The target is the bacterial small ribosomal subunit protein uS17.

Target sequence: MSNKKNKQSLIGKVVSAKMQNTVSVEVVRVIAHSVYKKRIKKHKKFLSHVSEVSPKIGDVVRITSTKPISKNKRWRVSEILQESNNLG

Starting minibinder sequence: HISPARLALFVEHADRLIAISRRKYVIEEALPGMAEEDARYRRLSAMSDRVYNFMKRNGLDHLLPYDDEPDQ

Structure prediction before any mutation:
């Protein structure tokens, strides 16, 4: 079920899965910078809680905002959208 | 709500944006406060804008997070 109320979802790629119940997901973000109407595209890693699925490094996942588990963990992996081995 | 074809297109272009961002970050670290004057950095910014504009034309930009934070 989509998380549509005050929740935000992002699509990114798992780049680290070394921690228990937590993965690091790399996402490109669009940031409004001081340049007139310019948008800067920057990458960022999001610590995301894992409970419902077991993503691996390289998987494309959806992460969804959640009530803060901690200052650095406000996201959870809601879905694996593409497994890393589909490149074949 | 996203089709496999549209997801693949999104991932391809998001990966390009990330790759460009990594290259720009290297220049930022090498030229603190001066990166925006670098010709390579400007070319990378233009490439990033073109990738982003393609994503906008194809309705893929709504999958990207938007923030107002200043760039560091």
């Amino acid at each position: 079920m989509s998380n549509k109320k005050n929740k935000q979802s992002l699509i990114g790629k798992v780049v680290s899965a070394k921690m228990q119940n937590t993965v690091s997901v790399e996402v490109v973000r669009v940031i409004a910078h001081s340049v007139y109407k310019k948008r800067i595209k920057k990458h960022k890693k999001f610590l995301s809680h894992v409970s419902e699925v077991s993503p691996k490094i390289g998987d494309v996942v959806r992460i969804t905002s959640t009530k803060p588990i901690s200052k650095n963990k406000r996201w959870r992996v809601s879905e694996i959208l593409q497994e890393s081995n589909n490149l074949g | 709500h996203i089709s496999p074809a549209r997801l693949a297109l999104f991932v391809e272009h998001a990966d390009r944006l990330i790759a460009i961002s990594r290259r720009k970050y290297v220049i930022e670290e090498a030229l603190p406060g001066m990166a925006e004057e670098d010709a390579r950095y400007r070319r990378l910014s233009a490439m990033s804008d073109r990738v982003y504009n393609f994503m906008k034309r194809n309705g893929l930009d709504h999958l990207l997070p938007y923030d107002d934070e200043p760039d560091q």

All structures and outcomes here are computed predictions, and none has been checked by experiment.

## Step 1

Problem: What does serine in place of Tyr66, in the binder's tail loop, do to the starting design?

Solution: The variant underperforms in silico, so the starting design remains the baseline, the best so far. Tyrosine rests against target Val30 and Arg39, whereas serine only grazes Val30. Binder Asp67 also loses a backbone hydrogen bond to target Ala32. These losses may matter when nothing offsets them.

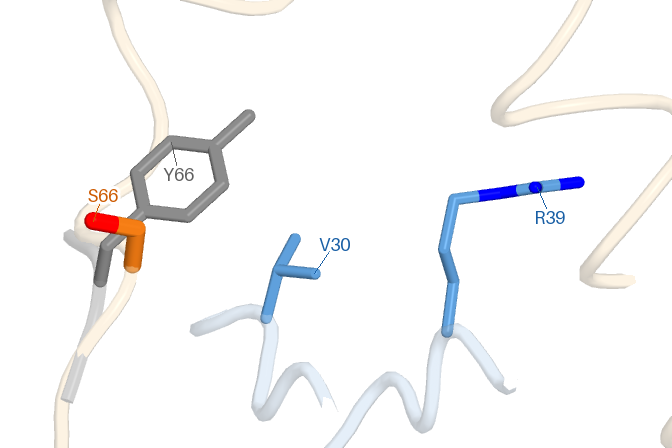
Serine (orange) in place of Tyr66 (gray), with target Val30 and Arg39 in blue. Here and below, any dashes link polar atoms that lie close in one sampled model; the text counts only contacts that most of the models share.

## Step 2

Problem: How does the binder fare with glutamine in place of Ile18 in helix 1, plus two loop mutations, asparagine in place of Glu36 and glutamate in place of Tyr66?

Solution: It underperforms the baseline, and no reliable complex is predicted. Ile18 meets target Glu26, Val28 and His43, while Glu36 has no steady partner. Making positions 18 and 66 more polar may cost hydrophobic contact, but the mutations cannot be separated.

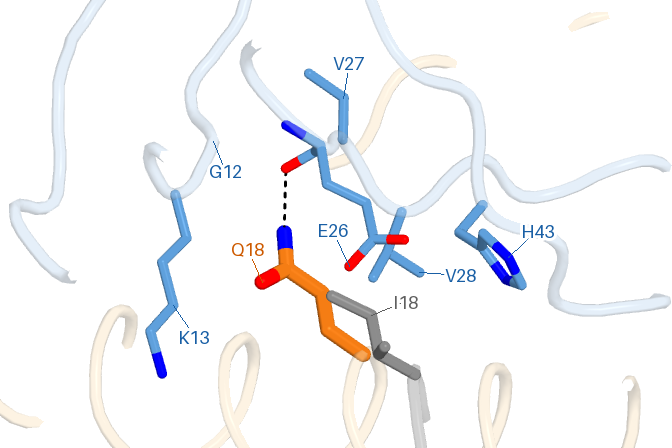
Glutamine in place of Ile18, with target Glu26, Val28 and His43.

## Step 3

Problem: What follows from aspartate in place of both Ser21 (helix 1) and Ser48 (helix 2), with alanine in place of Pro65 (tail)?

Solution: The result is roughly level in silico, and the baseline stays. Asp48 gains a salt bridge to target Lys41, while Asp21 loses serine's hydrogen bond to the target His43 backbone. The binder shifts, and Ala65 gives up target Leu10 and Val27 but reaches Phe46 and the Val28 backbone. Gains and losses may cancel.

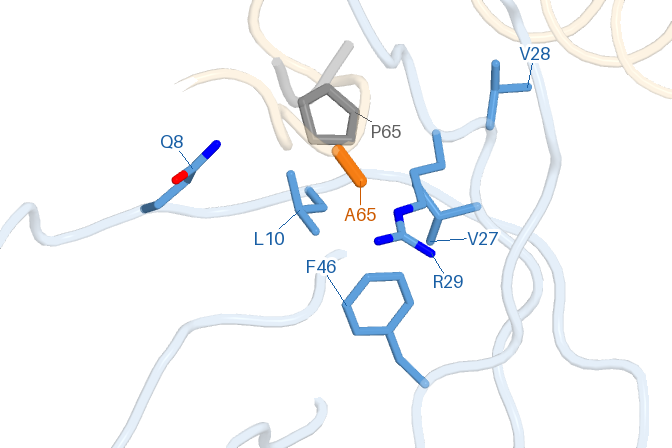
Alanine in place of Pro65, with target Leu10, Val27, Val28, Arg29 and Phe46.

## Step 4

Problem: What comes of isoleucine in place of Phe10 (helix 1) and glutamate in place of Tyr52 (helix 2)?

Solution: The pair underperforms by a wide margin, leaving the binder's placement uncertain. In the baseline, Phe10 covers target Ile11, and Tyr52 lies against target Val30 and Lys41. Removing both rings probably sacrifices nonpolar contact, though either mutation could dominate.

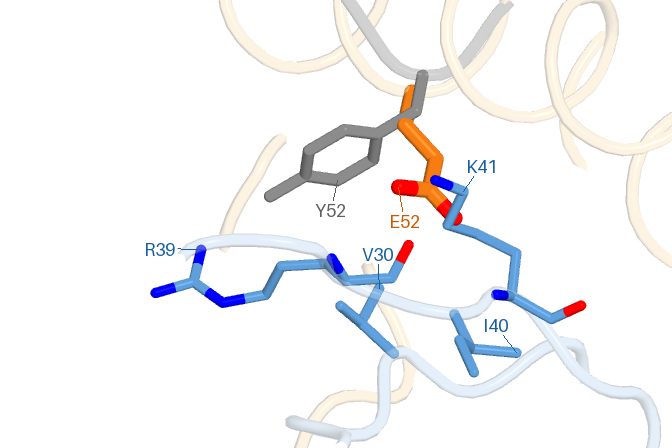
Glutamate in place of Tyr52, overlaid on the baseline pose, with target Val30 and Lys41.

## Step 5

Problem: How does the tail take phenylalanine in place of Leu64 and leucine in place of Asp67?

Solution: In silico the variant underperforms, with no dependable pose. Leu64 touches target Val30, and Asp67 pairs with target Arg29. Leucine cannot form that salt bridge, and phenylalanine may crowd Val30.

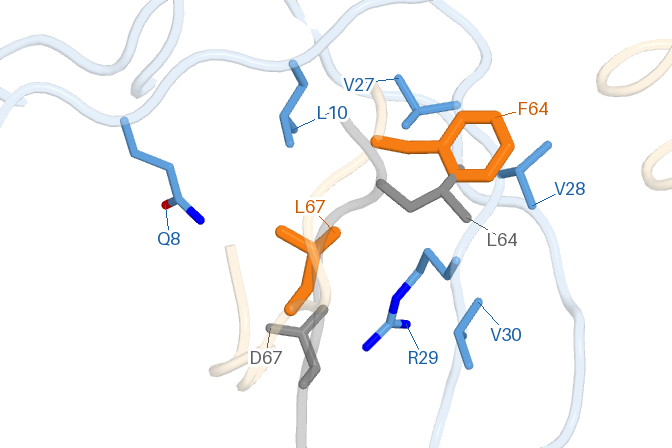
Phenylalanine in place of Leu64 and leucine in place of Asp67, with target Arg29 and Val30.

## Step 6

Problem: What about leucine in place of Ser21 and glycine in place of Pro65?

Solution: This also underperforms, and its docking is unresolved. Leucine lacks the hydroxyl that lets Ser21 hydrogen-bond to target His43. Proline nestles against target Leu10, Val27, Val28 and Arg29, so glycine plausibly removes contact and loosens the tail.

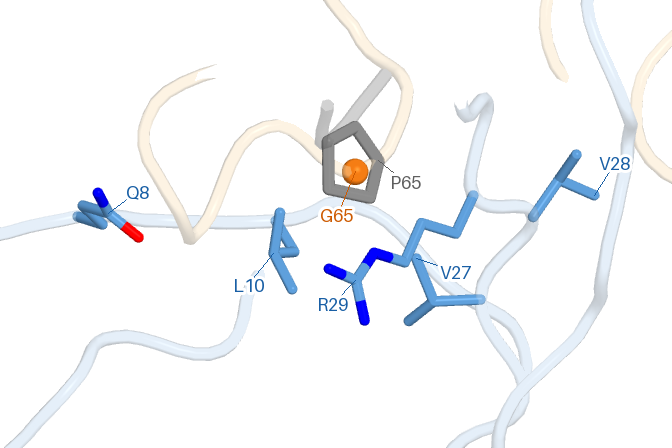
Glycine in place of Pro65, with target Leu10, Val27, Val28 and Arg29.

## Step 7

Problem: What does tyrosine in place of Asp67 do alone?

Solution: It underperforms in silico. The backbone hydrogen bonds to target Val30 and Ala32 survive, but the salt bridge to Arg29 becomes simple packing. In this baseline, the ring seems a poor exchange for the charge pair.

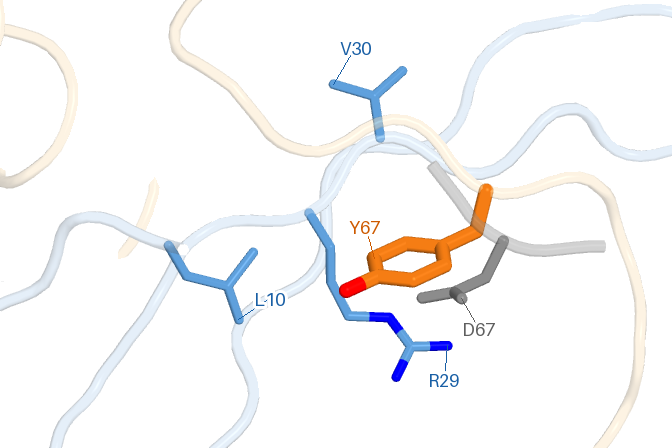
Tyrosine in place of Asp67, with target Leu10, Arg29 and Val30.

## Step 8

Problem: What happens with leucine in place of both Ala14 and Lys24 in helix 1, and arginine in place of Tyr66?

Solution: The trio outperforms in silico and becomes the baseline. Ala14 hardly reaches target Val28, whereas Leu14 sits against it and Gly12. Nearby, binder Val11 and Asp15 gain packing with target Gln82 and Lys13, respectively. Leu24 has no steady partner, and Arg66 loses the same contacts as serine did. Filling the space at position 14 is a plausible cause, though it is not isolated.

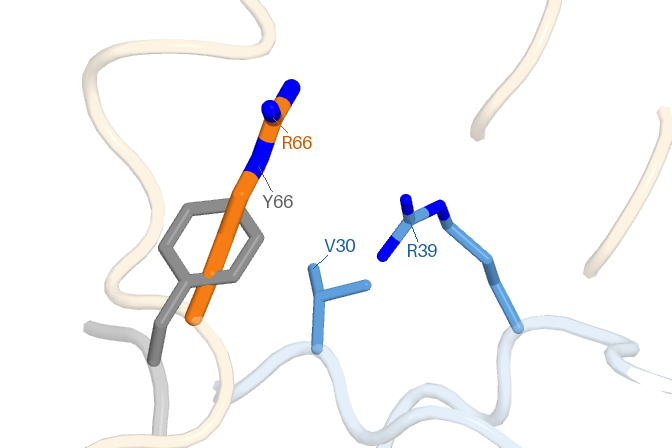
Arginine in place of Tyr66, with target Val30 and Arg39.

## Step 9

Problem: Does phenylalanine in place of Tyr52 change anything?

Solution: The two perform about equally, so tyrosine stays. Phenylalanine keeps target Val30 and Lys41 and loses Arg39, suggesting that the ring matters more than its hydroxyl.

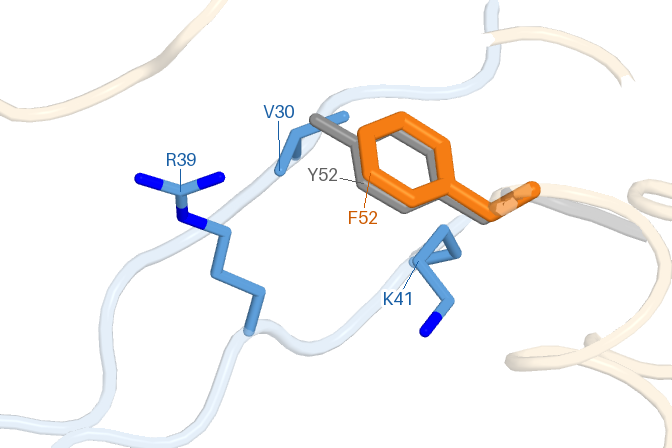
Phenylalanine in place of Tyr52, with target Val30, Arg39 and Lys41.

## Step 10

Problem: What is the effect of arginine in place of Leu14 and serine in place of Asp67?

Solution: Together they outperform the baseline and are carried forward. Arg14 gives up target Gly12, keeps Val28 and adds a hydrogen bond to the Glu26 backbone, as suits a long nonpolar stem with a polar tip. Ser67 retains the backbone bond to target Val30 and touches Arg29, whose salt bridge is already absent in this baseline. Binder Tyr25 also engages target Lys42 and His43. Either mutation may deserve the credit.

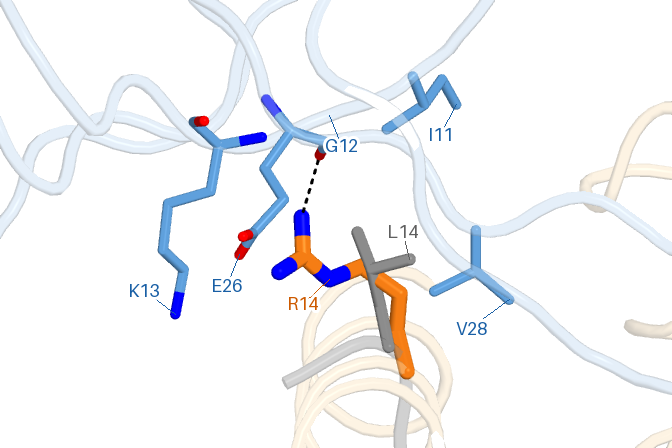
Arginine in place of Leu14, with target Gly12, Glu26 and Val28.

## Step 11

Problem: How does threonine in place of Glu36, in the loop between the helices, compare?

Solution: It underperforms in silico and is dropped. Glu36 now lies against target Tyr36; threonine keeps that contact and adds His33, while binder Ser45 also reaches Tyr36. The contacts do not explain the decline.

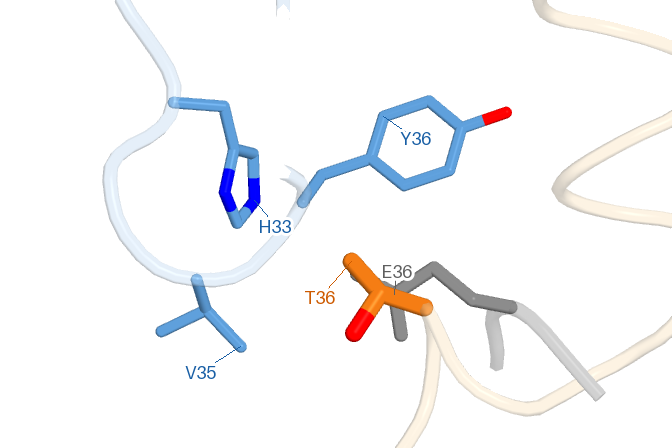
Threonine in place of Glu36, with target His33, Val35 and Tyr36.

## Step 12

Problem: What results from arginine in place of both Leu24 and Glu36, with serine in place of Asp49 in helix 2?

Solution: The design underperforms heavily and cannot be placed reliably. In the baseline, Asp49 forms salt bridges with target Lys38 and Lys41, and Leu24 now touches target Lys42. Removing acids and adding arginines probably sets up repulsion from this lysine-rich surface.

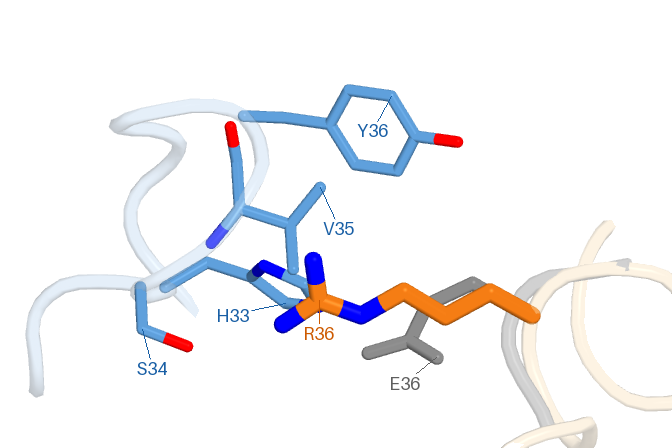
Arginine in place of Glu36, overlaid on the baseline pose, with target His33 and Tyr36.

## Step 13

Problem: How does helix 1 take leucine in place of Ala8, tyrosine in place of Asp15 and arginine in place of Ile18?

Solution: In silico the combination greatly underperforms, with no trustworthy pose. Ala8 only brushes target Gln82, but Asp15 pairs with target Lys13, and Ile18 contacts target Val28. Losing the acid and forcing a long, charged chain against valine are both plausible costs.

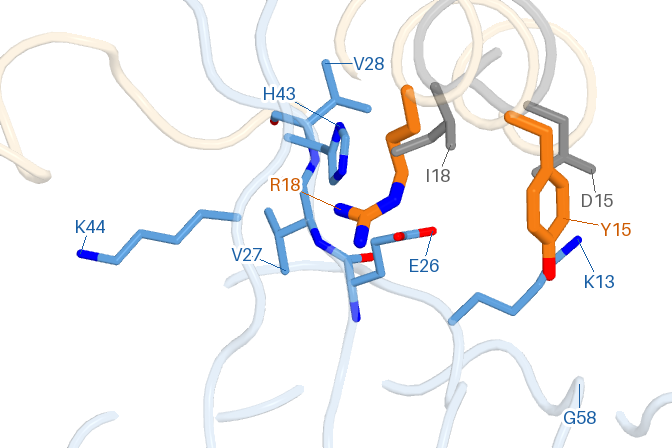
Tyrosine in place of Asp15 and arginine in place of Ile18, overlaid on the baseline pose, with target Lys13, Glu26 and Val28.

## Step 14

Problem: What of tyrosine in place of Phe10, glutamate in place of Asp15 and, in the middle loop, arginine in place of Glu37?

Solution: This set underperforms sharply. Tyr10 adds a hydrogen bond to the target Ile11 backbone, Glu15 keeps the bridge to target Lys13, and position 37 still only skims target Tyr36. Binder Arg14 trades target Val28 for Lys13, and Pro65 loses target Arg29, but these changes hardly account for so large a drop.

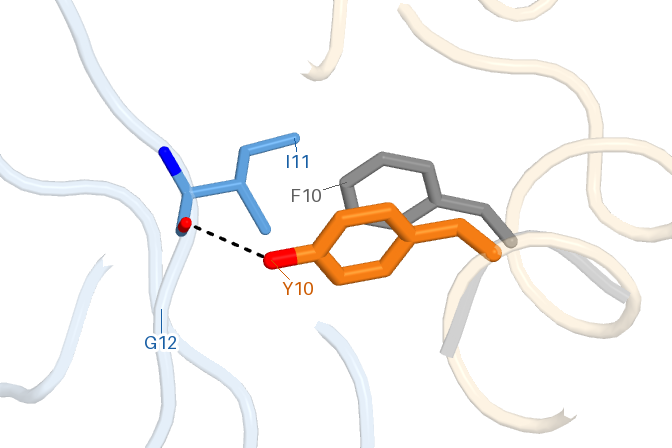
Tyrosine in place of Phe10, with target Ile11 and Gly12.

## Step 15

Problem: What does aspartate in place of Arg14 do?

Solution: This one mutation underperforms severely in silico, leaving the complex uncertain. Aspartate's side chain cannot donate arginine's hydrogen bond and offers target Val28 little nonpolar surface. It may also repel target Glu26.

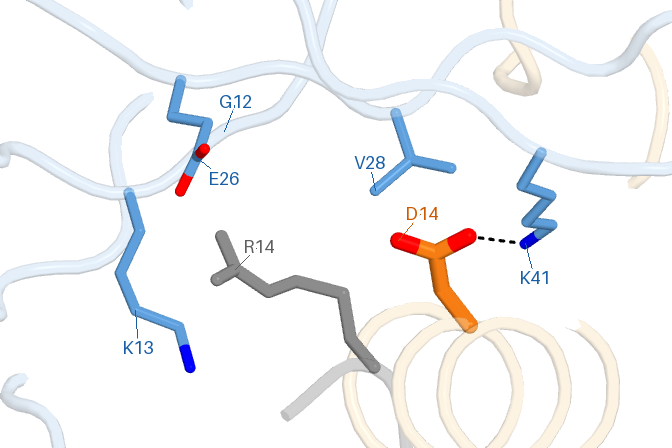
Aspartate in place of Arg14, with target Lys13, Glu26 and Val28.

## Step 16

Problem: How do isoleucine in place of Val11 and isoleucine in place of Leu24, both in helix 1, fare?

Solution: They underperform by a large margin, and no convincing arrangement emerges. Val11 contacts target Val60, and Leu24 target Lys42. Both sites stay hydrophobic, so size or branching may be responsible.

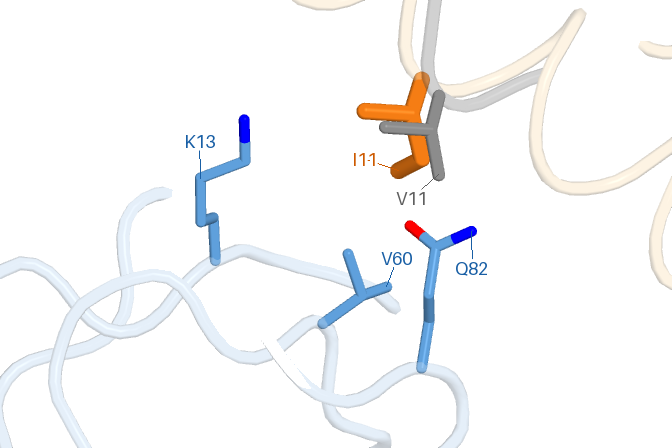
Isoleucine in place of Val11, with target Lys13, Val60 and Gln82.

## Step 17

Problem: What follows in helix 1 from leucine in place of Ser21 and tyrosine in place of Arg22?

Solution: The variant greatly underperforms and lacks a reliable pose. Leucine cannot supply serine's side-chain hydrogen bonds to target His43, nor tyrosine the salt bridge from Arg22 to target Glu26. Losing these polar anchors is the likely cost.

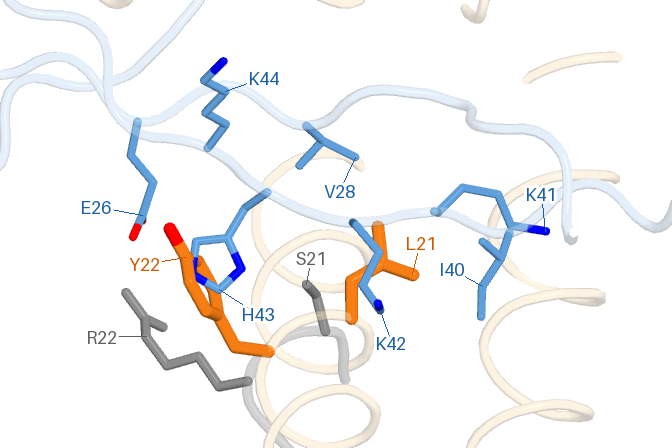
Leucine in place of Ser21 and tyrosine in place of Arg22, overlaid on the baseline pose, with target Glu26, Lys42 and His43.

## Step 18

Problem: What about isoleucine in place of Asp15 and phenylalanine in place of Leu17, on the same helix?

Solution: In silico this underperforms heavily, with the binder's position in doubt. Isoleucine cannot pair with target Lys13, and a rigid ring may not fit where Leu17 meets target Val28 and Lys41.

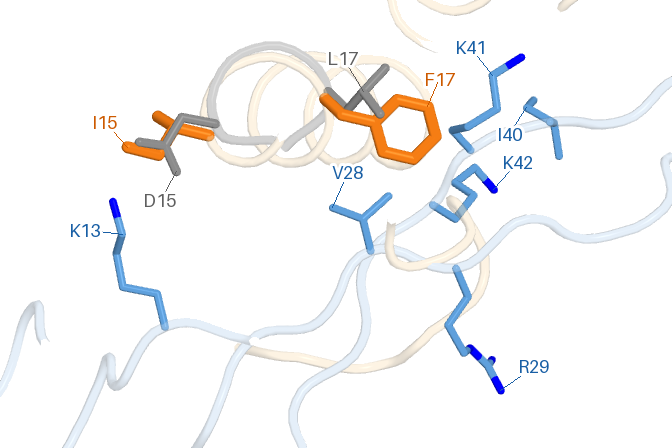
Isoleucine in place of Asp15 and phenylalanine in place of Leu17, with target Lys13, Val28 and Lys41.

## Step 19

Problem: What is the effect of valine in place of Ile18?

Solution: Valine outperforms in silico and is kept. One carbon smaller, it retains target Glu26 and His43 but lets go of Val28. That loss does not explain the gain, though a smaller side chain may leave its neighbours more room.

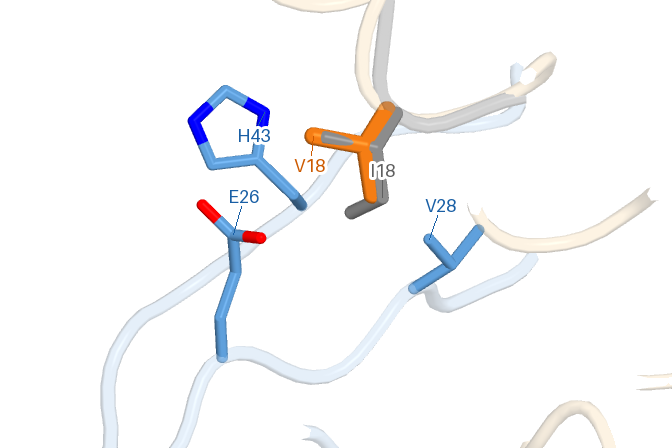
Valine in place of Ile18, with target Glu26, Val28 and His43.

## What the target wants

The best design comes from step 19 and far outperforms the start in silico, with a confidently predicted interface. It carries Arg14, Val18, Leu24, Arg66 and Ser67.

Final sequence: HISPARLALFVEHRDRLVAISRRLYVIEEALPGMAEEDARYRRLSAMSDRVYNFMKRNGLDHLLPRSDEPDQ

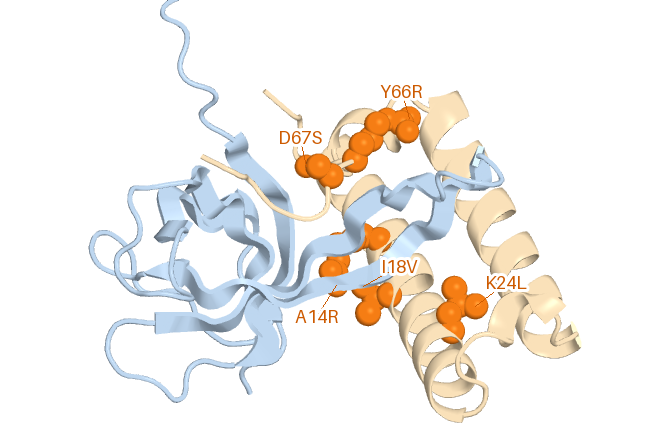
The final complex, with the target pale blue, the binder pale orange and side chains that differ from the start as orange spheres.

The predictions favor a binder whose first helix lays nonpolar side chains across the target's strands: Phe10 on target Ile11, Val11 on target Val60, Leu17 on target Val28, and a compact valine at 18. Position 14 appears to want a long side chain that reaches target Val28, such as leucine or, in the best design, arginine. Polar anchors flank this patch, with binder Asp15, Ser21, Arg22 and Asp49 meeting target Lys13, His43, Glu26 and Lys41, respectively. Tyrosine or phenylalanine serves at 52, and the tail around Pro65 hydrogen-bonds through its backbone to target Val30.

The predictions most clearly disfavor aspartate at 14, and also count against threonine at 36, serine at 66 and tyrosine at 67. With less certainty, because the mutations come in groups, they argue against removing the aromatic rings or polar anchors, enlarging positions 11, 17, 18 or 21, and making the middle of the binder more positive opposite the target's lysines.